# Substitutions in a minibinder against a MarR-family regulator

The target is a MarR-family DNA-binding transcriptional regulator from Actinomycetes.

Target sequence: MRENVAMSTNQATGSSGGHTTSSPGSVTLGPGPDSELTWLLHRAAQRMHAAVGAAAARHGATLRDHIVLSALDKTQGLTQIELGQALGVDKTTLVAELDRLEKAGLIGRAVDSRDRRARIPFLTPAGDRLRAEIAADATAAEHAAVDVVDPALLGPLKEVLYAIIGSTEDPGSCI

Starting binder sequence: SIDIAEFYRDPKVQRLMDLLALERQLEYLLKHVSSDKDIIERVLEEVREEIREAAEEVYEKFFGR

A model of the two together, with the target as the first chain:
């Protein structure tokens, strides 16, 4: 149950005793300033993911394409298992994504001869170019999405978010 | 003279730096994989060709006639 209804005004009037009617112009059911922090973070993240996904779509890519290519840019020599753990993506979903990216010429994969089940994806020049182009558009989209925010608040906001995220010992926290 | 901050913000310079980083990643991988080296070597050759092209573009823009 995610309903977090709040009246935007302190209106207590209305004849709800004998029947059920909605007041015209009633408040929206979306999050407000007094909403729980978890709910605010959830809806803010959805907005940011939509902006980044739109940036990826302009280049014929999905958000997952961008996330995987970005992870390969930021890491070195991770196996598919390690990559899945870092991204929080189940093995079947990740393998299918990597197969698609490889068929598109955006990545290569190598097999570790000491463990034939250990495959290591890596970027091709085409994959790296696509990643960089999306990243540039994604950065612009992120800036636009927070443009309504007083710039003086962005620094403190990042400090709060980083404190909530916690230790850098979480291997997936960078993505 | 060249403004250093403007130089590093240039898209051609950024592409060159990206390719150099990719080259280092592939060279690292090549040292740590005992099979499929030919696949990595083929991609590394492509990266090196693109580095030459990108370096020429940077040179022409900032140091060329």
């Amino acid at each position: 149950m995610r309903e977090n209804v709040a009246m935007s005004t302190n209106q207590a009037t209305g004849s709800s005793g004998g029947h059920t009617t909605s007041s015209p112009g009633s408040v929206t059911l979306g999050p407000g300033p007094d909403s729980e922090l978890t709910w605010l973070l959830h809806r803010a993240a959805q907005r940011m993911h939509a902006a980044v996904g739109a940036a990826a779509a302009r280049h014929g890519a999905t958000l997952r394409d961008h996330i995987v290519l970005s992870a390969l840019d930021k890491t070195q020599g991770l196996t598919q298992i390690e990559l899945g753990q870092a991204l929080g993506v189940d093995k079947t979903t990740l393998v299918a994504e990597l197969d698609r990216l490889e068929k598109a010429g955006l990545i290569g994969r190598a097999v570790d001869s000491r463990d034939r089940r250990a495959r290591i994806p890596f970027l091709t020049p085409a994959g790296d170019r696509l990643r960089a182009e999306i990243a540039a558009d994604a950065t612009a989209a992120e800036h636009a999405a927070v443009d309504v925010v007083d710039p003086a608040l962005l620094g403190p906001l990042k400090e709060v978010l980083y404190a909530i995220i916690g230790s850098t010992e979480d291997p997936g926290s960078c993505i | 003279s060249i403004d250093i901050a403007e130089f590093y913000r240039d898209p051609k310079v950024q592409r060159l730096m990206d390719l150099l980083a990719l080259e280092r990643q592939l060279e690292y991988l090549l040292k740590h994989v005992s099979s499929d080296k030919d696949i990595i070597e083929r991609v590394l050759e492509e990266v090196r060709e693109e580095i030459r092209e990108a370096a020429e573009e940077v040179y022409e823009k900032f140091f060329g006639r």

All structures and effects described here are computed predictions, untested by experiment.

## Design 1: L26Y

We begin with L26Y, and predicted affinity decreases sharply. Leu26, in the binder's second helix, rests against the target's Phe122. With tyrosine, the complex cannot be modelled reliably, perhaps because the larger ring is poorly accommodated in this setting. The starting design remains our reference for comparison.

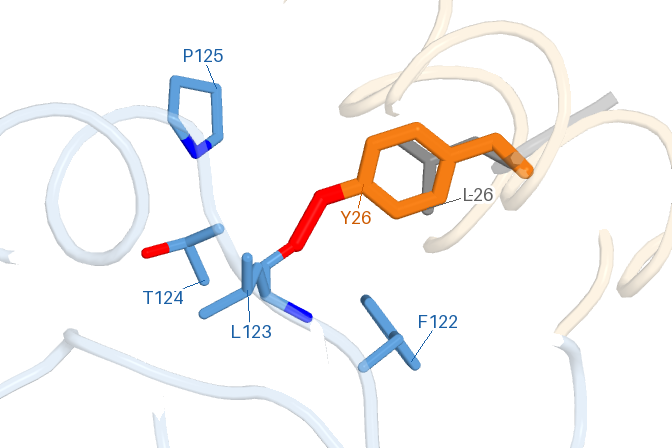
L26Y near target Phe122 and Leu123, with the old side chain gray, the new one orange and target residues blue. These views use one predicted model apiece and draw its polar contacts as dashes; some don't hold up in repeat predictions, and the text doesn't count them.

## Design 2: S34A and I39Y

With S34A and I39Y, predicted binding is essentially unchanged. Loop residue 34 trades a hydrogen bond to target Ser113 for packing there and a backbone hydrogen bond with Val111. In the third helix, Tyr39 lies against target Gly108 and Phe122, whereas isoleucine only grazed Arg109 and Phe122. Gains and losses may cancel, and neither substitution is kept.

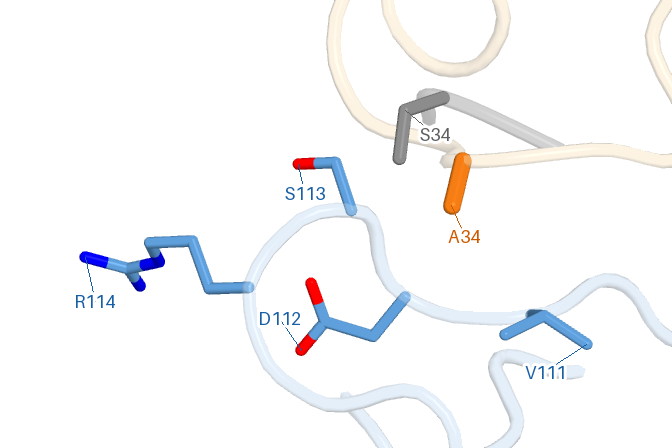
S34A beside target Val111 and Ser113.

## Design 3: E50D

E50D is computed to be strongly unfavorable. From the third helix, Glu50 contacts target Pro125 and forms a salt bridge with Arg129. Aspartate keeps the charge but is one methylene shorter, and no dependable binding arrangement emerges. Reach probably matters as well as charge.

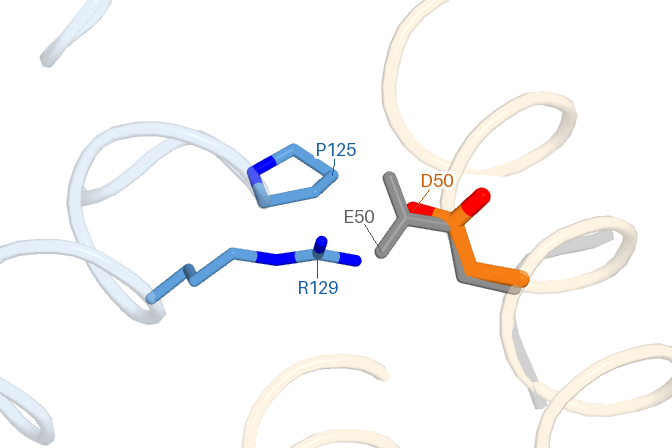
E50D with target Pro125 and Arg129.

## Design 4: R15L, D18S and D36K

Together, R15L, D18S and D36K are expected to reduce affinity greatly. In the second helix, Arg15 pairs with target Asp128 and Asp18 with Arg131, while loop residue Asp36 hydrogen-bonds to the target's Val111 backbone. Two charges vanish and one reverses. The binder's placement becomes uncertain, and we cannot single out a cause.

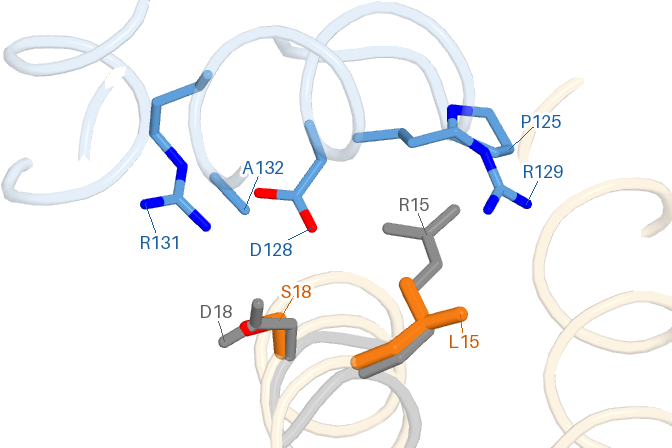
R15L and D18S, overlaid on the earlier pose, near target Asp128 and Arg131.

## Design 5: R24H, I39V and E50G

The design with R24H, I39V and E50G is inferior by the score. Binder positions 24 and 39 are marginal before and after, brushing target Gln76 and Phe122 respectively. Gly50 loses the contacts with target Pro125 and Arg129, and glycine also tends to weaken helices, making it the likeliest contributor.

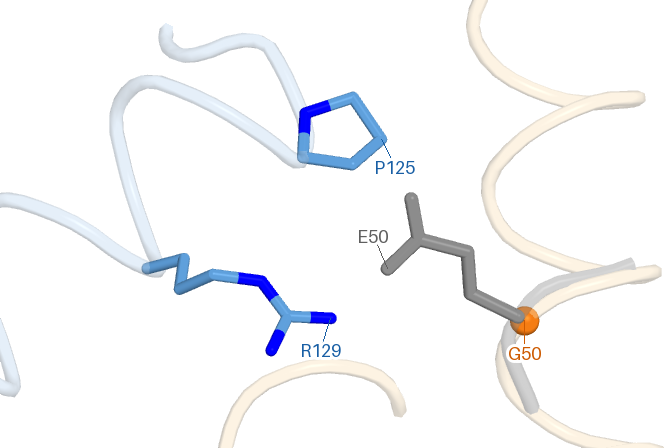
E50G opposite target Pro125 and Arg129.

## Design 6: L29R and E50I

Predicted binding is much reduced by L29R with E50I. Arginine puts a charge where the second helix meets the target's hydrophobic Ile120 and Phe122, and isoleucine cannot form a salt bridge with target Arg129. Either could explain why the model finds no convincing complex.

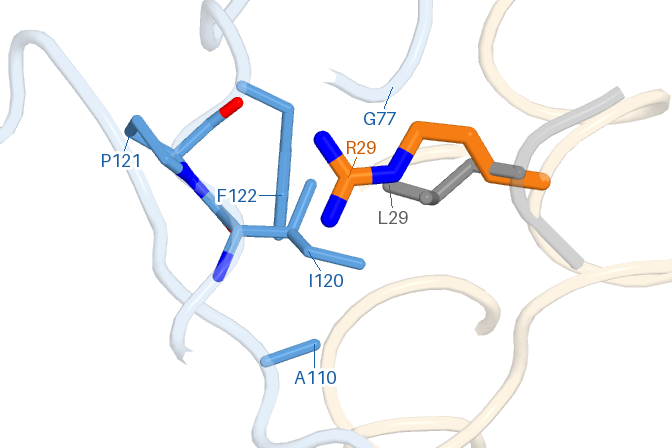
L29R, superimposed on the earlier pose, near target Ile120 and Phe122.

## Design 7: S1G, R24K and L26Y

For S1G, R24K and L26Y, predicted affinity decreases steeply. The binder's terminal Ser1 has no lasting contact, and Arg24 only skims target Gln76. The docking is unresolved, as with L26Y alone, so the tyrosine may suffice to explain this.

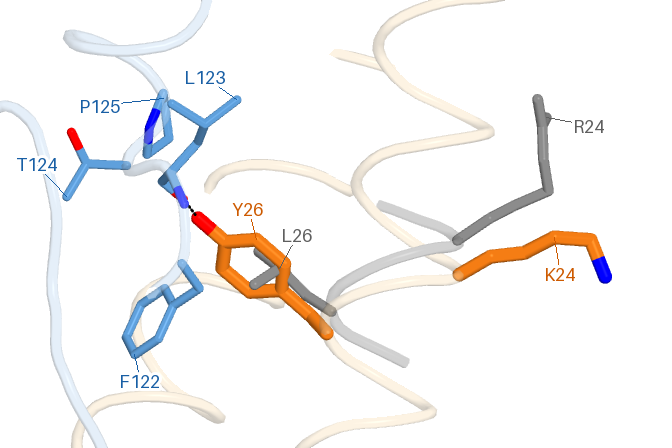
L26Y and R24K, with target Phe122 through Pro125.

## Design 8: D18N

D18N is expected to enhance affinity. The binder's Asp18 forms a salt bridge with target Arg131 but also sits near the negative Asp128. Neutral asparagine only lightly touches these and Ala132. Relieving repulsion apparently outweighs losing the bridge. This becomes the reference.

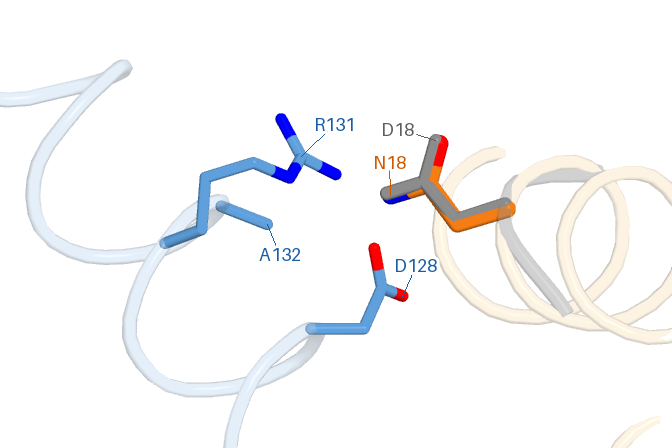
D18N among target Asp128, Arg131 and Ala132.

## Design 9: L26Y

On the Asn18 background, L26Y is computed to be highly unfavorable. Leucine's contact with target Phe122 gives way to an ill-defined complex, so neutralizing position 18 is not enough to accommodate the ring.

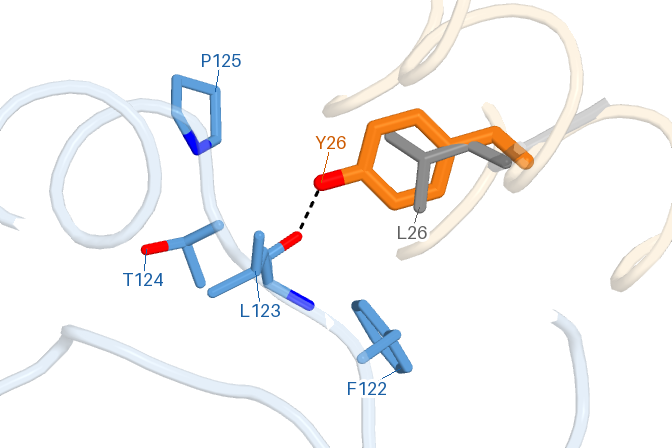
L26Y alongside target Phe122 and Leu123.

## Design 10: Q25R, H32R and E49R

With Q25R, H32R and E49R, predicted affinity increases. In the second helix, Arg25 exchanges glutamine's hydrogen bonds to the target backbone for a salt bridge with Asp73 and packing against Gln76. Arg32 keeps histidine's backbone bonds to target Ser113 and adds a salt bridge with Asp112, despite nearby Arg114. Binder position 49 stays out of contact.

Charge complementarity is a plausible reason, though no substitution is isolated. All three enter the reference.

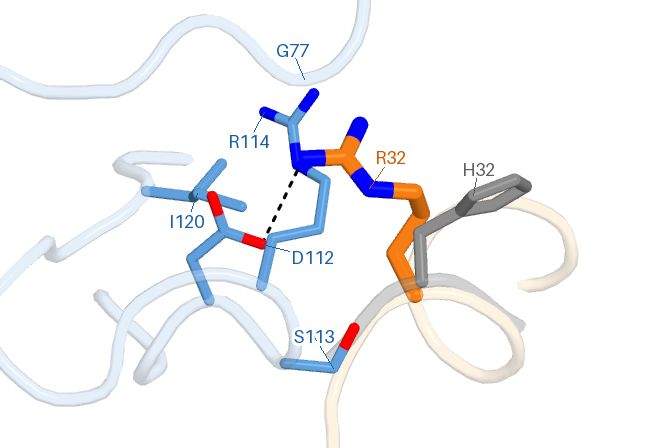
H32R near target Asp112, Ser113 and Arg114.

## Design 11: R25I, Y28M and D36N

Combining R25I, Y28M and D36N leaves predicted binding greatly reduced. Isoleucine cannot pair with target Asp73, methionine replaces the ring resting on Gln76, and asparagine neutralizes the loop residue beside Ala110 and Val111. Without a trustworthy structure, their effects are inseparable.

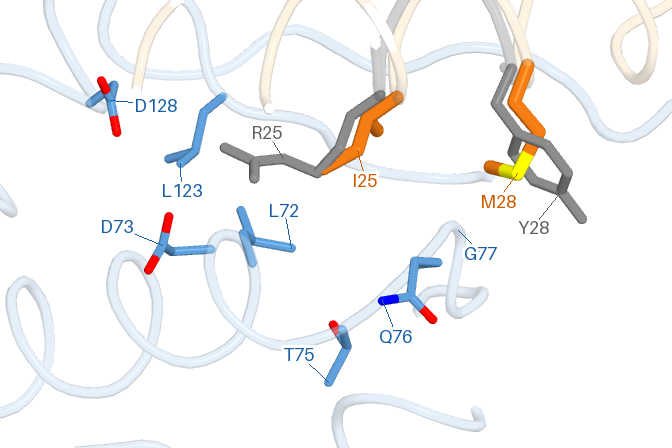
R25I and Y28M near target Asp73 and Gln76.

## Design 12: R25H, V43T and E50A

R25H, V43T and E50A are jointly computed to be unfavorable. His25 still meets target Gln76 but loses Asp73, and Ala50 loses Arg129. In the third helix, Thr43 preserves valine's contacts with target Phe122 and Thr124, so the missing salt bridges are the more likely explanation.

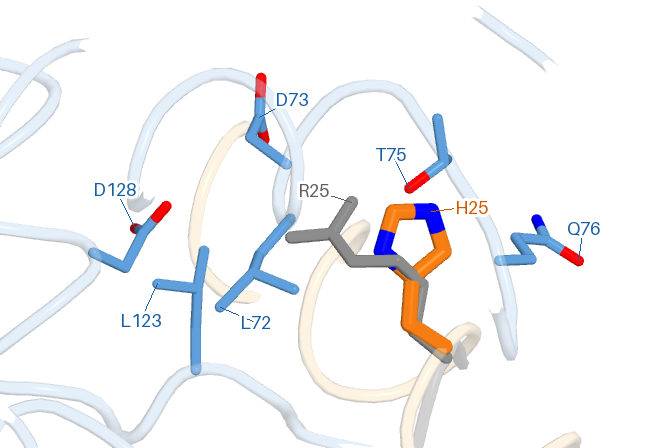
R25H facing target Asp73 and Gln76.

## Design 13: A21N and V43Y

Predicted binding is improved by A21N with V43Y. Position 21, in the second helix, has no persistent contact either way. Tyr43 extends valine's packing from target Phe122 and Thr124 to Pro125, and this broader coverage probably helps. Meanwhile, binder Arg25 loses its salt bridge with target Asp73 and gains a hydrogen bond to the Thr75 backbone. Both substitutions join the reference.

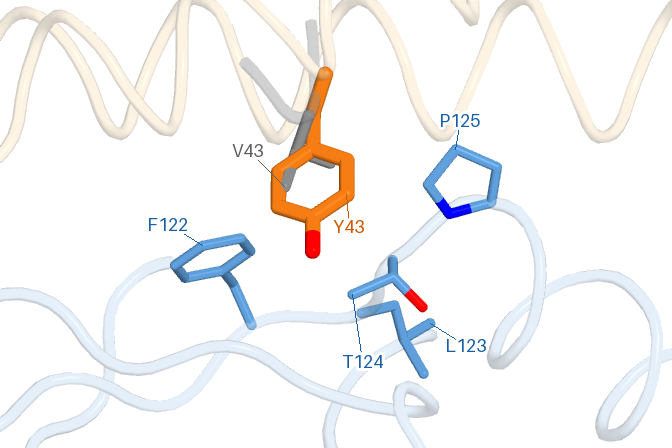
V43Y against target Phe122, Thr124 and Pro125.

## Design 14: Y43F and E46D

Y43F with E46D is inferior to the reference by the score. Phe43 keeps the same target partners as tyrosine, but the shorter Asp46, also in the third helix, no longer reaches target Pro125. That suggests a cost at position 46, although the missing hydroxyl at 43 could matter too.

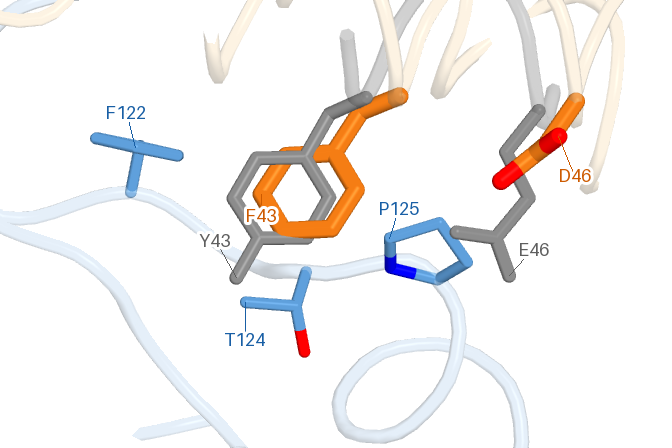
Y43F and E46D near target Phe122, Thr124 and Pro125.

## Design 15: R25L, I40R and E50V

R25L, I40R and E50V bring a large decrease in predicted affinity. Leucine cannot donate arginine's hydrogen bonds to the target's Asp73 and Thr75 backbone. Arginine replaces the third helix's hydrophobic Ile40 beside target Phe122, and valine cannot pair with Arg129. The binding mode is uncertain, and any of these could contribute.

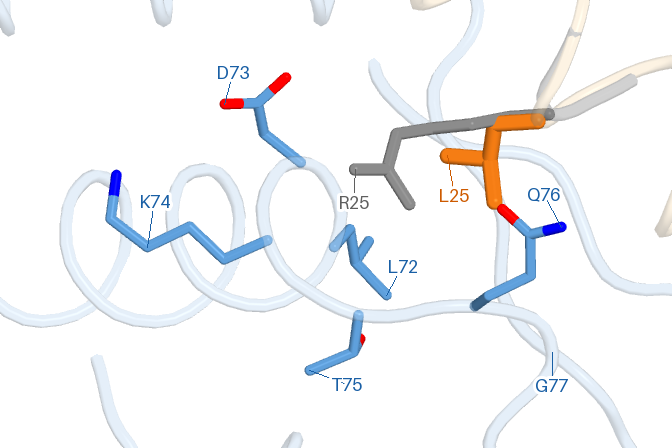
R25L, laid over the earlier pose, beside target Asp73 and Thr75.

## Design 16: R25K and R32M

R25K and R32M leave predicted binding about the same. Lys25 reproduces arginine's hydrogen bonds to the target backbone. Met32 gives up the salt bridge with target Asp112 and a hydrogen bond to Gly77, but escapes repulsion from Arg114 and keeps contact with Ser113 and Ile120. Charge at 32 thus seems dispensable here. The reference stands.

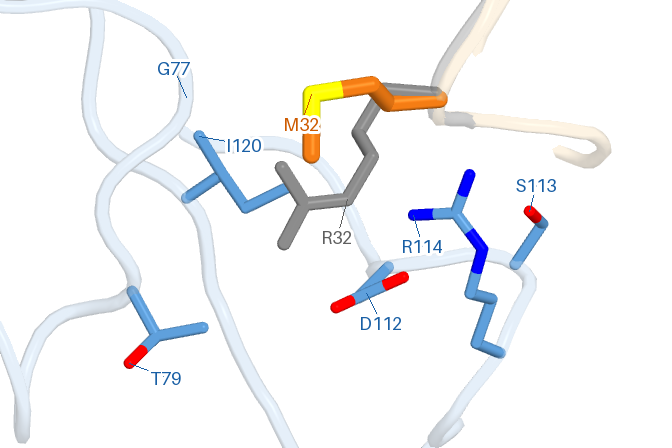
R32M near target Asp112, Arg114 and Ile120.

## Design 17: L22R and E50Y

We expect L22R with E50Y to reduce affinity. In the second helix, Arg22 gains salt bridges with target Asp73 and Asp128, but approaches the positive Arg131 and abandons leucine's packing on Leu123 and Pro125. Tyr50 loses target Arg129, and binder Leu26 loses Phe122. The new bridges apparently cannot compensate.

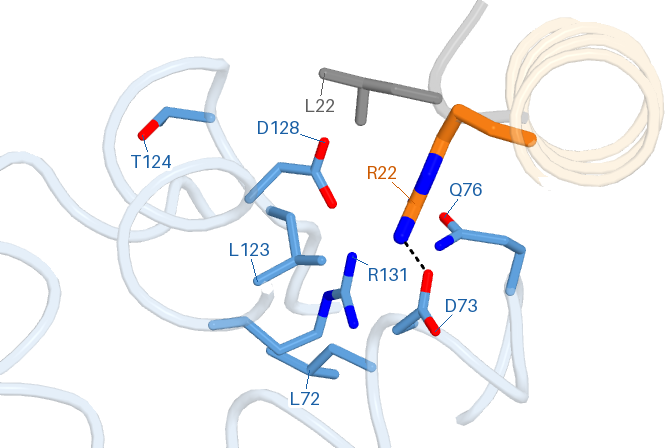
L22R among target Asp73, Asp128 and Arg131.

## Design 18: L26Y

Applied to the current reference, L26Y increases predicted affinity. Tyrosine keeps the contact with target Phe122 and adds a hydrogen bond to the Leu123 backbone, although binder Leu22 and Leu29 lose some packing.

Why the reversal? The substitutions from designs 10 and 13 may seat the binder so that the ring fits, but the contacts do not reveal which matters. Tyr26 is carried forward.

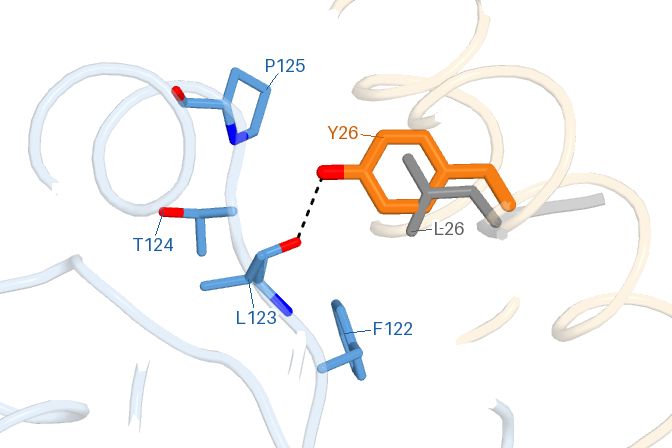
L26Y next to target Phe122 and Leu123.

## Design 19: R24I, V33A and E46D

R24I, V33A and E46D are computed to be very unfavorable. Binder position 24 remains peripheral. In the loop, Ala33 only brushes target Ala110, where valine packed. Asp46 loses target Pro125 and a salt bridge with Arg129, and Glu50 loses its bridge too. The shortened side chains probably loosen both sites.

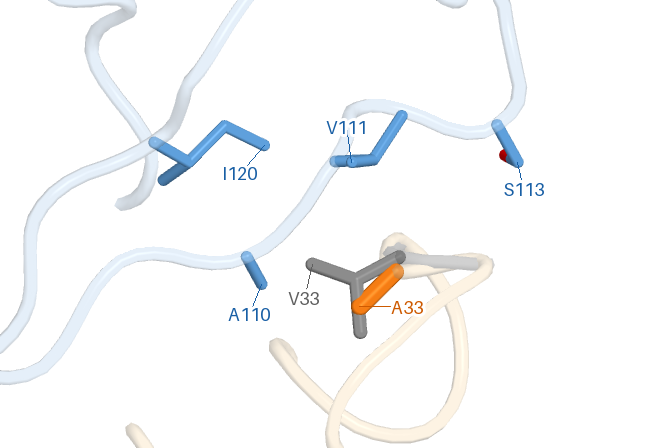
V33A near target Ala110 and Val111.

## The resulting binder

Design 18 is the best overall, carrying D18N, A21N, Q25R, L26Y, H32R, V43Y and E49R. Its predicted binding is much improved over the start, and its interface is modelled with confidence. In this model, binder Asn21 also hydrogen-bonds to target Asp73.

Final binder sequence: SIDIAEFYRDPKVQRLMNLLNLERRYEYLLKRVSSDKDIIERYLEEVRREIREAAEEVYEKFFGR

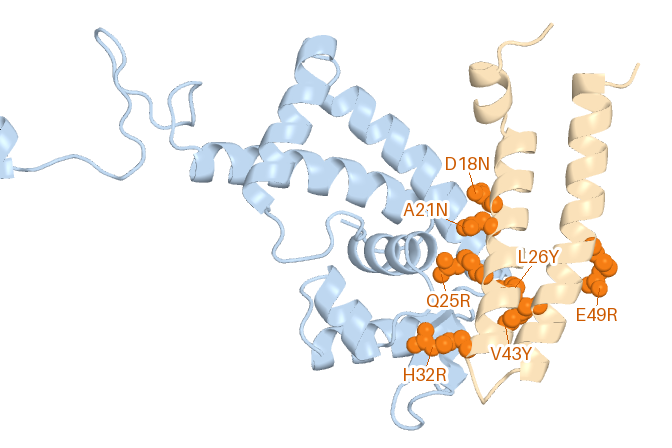
The final complex, with the target pale blue, the binder pale orange and substituted side chains as orange spheres.

## What this target wants

The predictions favor hydrophobic and aromatic coverage of target Phe122 through Pro125, supplied by binder Tyr26, Leu29, Ile40 and Tyr43. Tyr26 is favored only once other substitutions are present. Every design placing arginine at 22, 29 or 40 fares worse, though always with a change at 50 as well.

Around this patch, they favor glutamates at 46 and 50, long enough to reach target Arg129, and a long, positive hydrogen-bond donor at 25 for the backbone around target Asp73. Binder Tyr28 covers target Gln76, while residues 32 to 35 hold the stretch from Ala110 to Ser113, with arginine or methionine tolerated at 32.

Finally, they favor neutral asparagine over aspartate at 18, near target Asp128. The changes to avoid, by these predictions, are shortening or replacing the two glutamates and putting a hydrophobic side chain at 25, though most of that evidence comes from combined substitutions.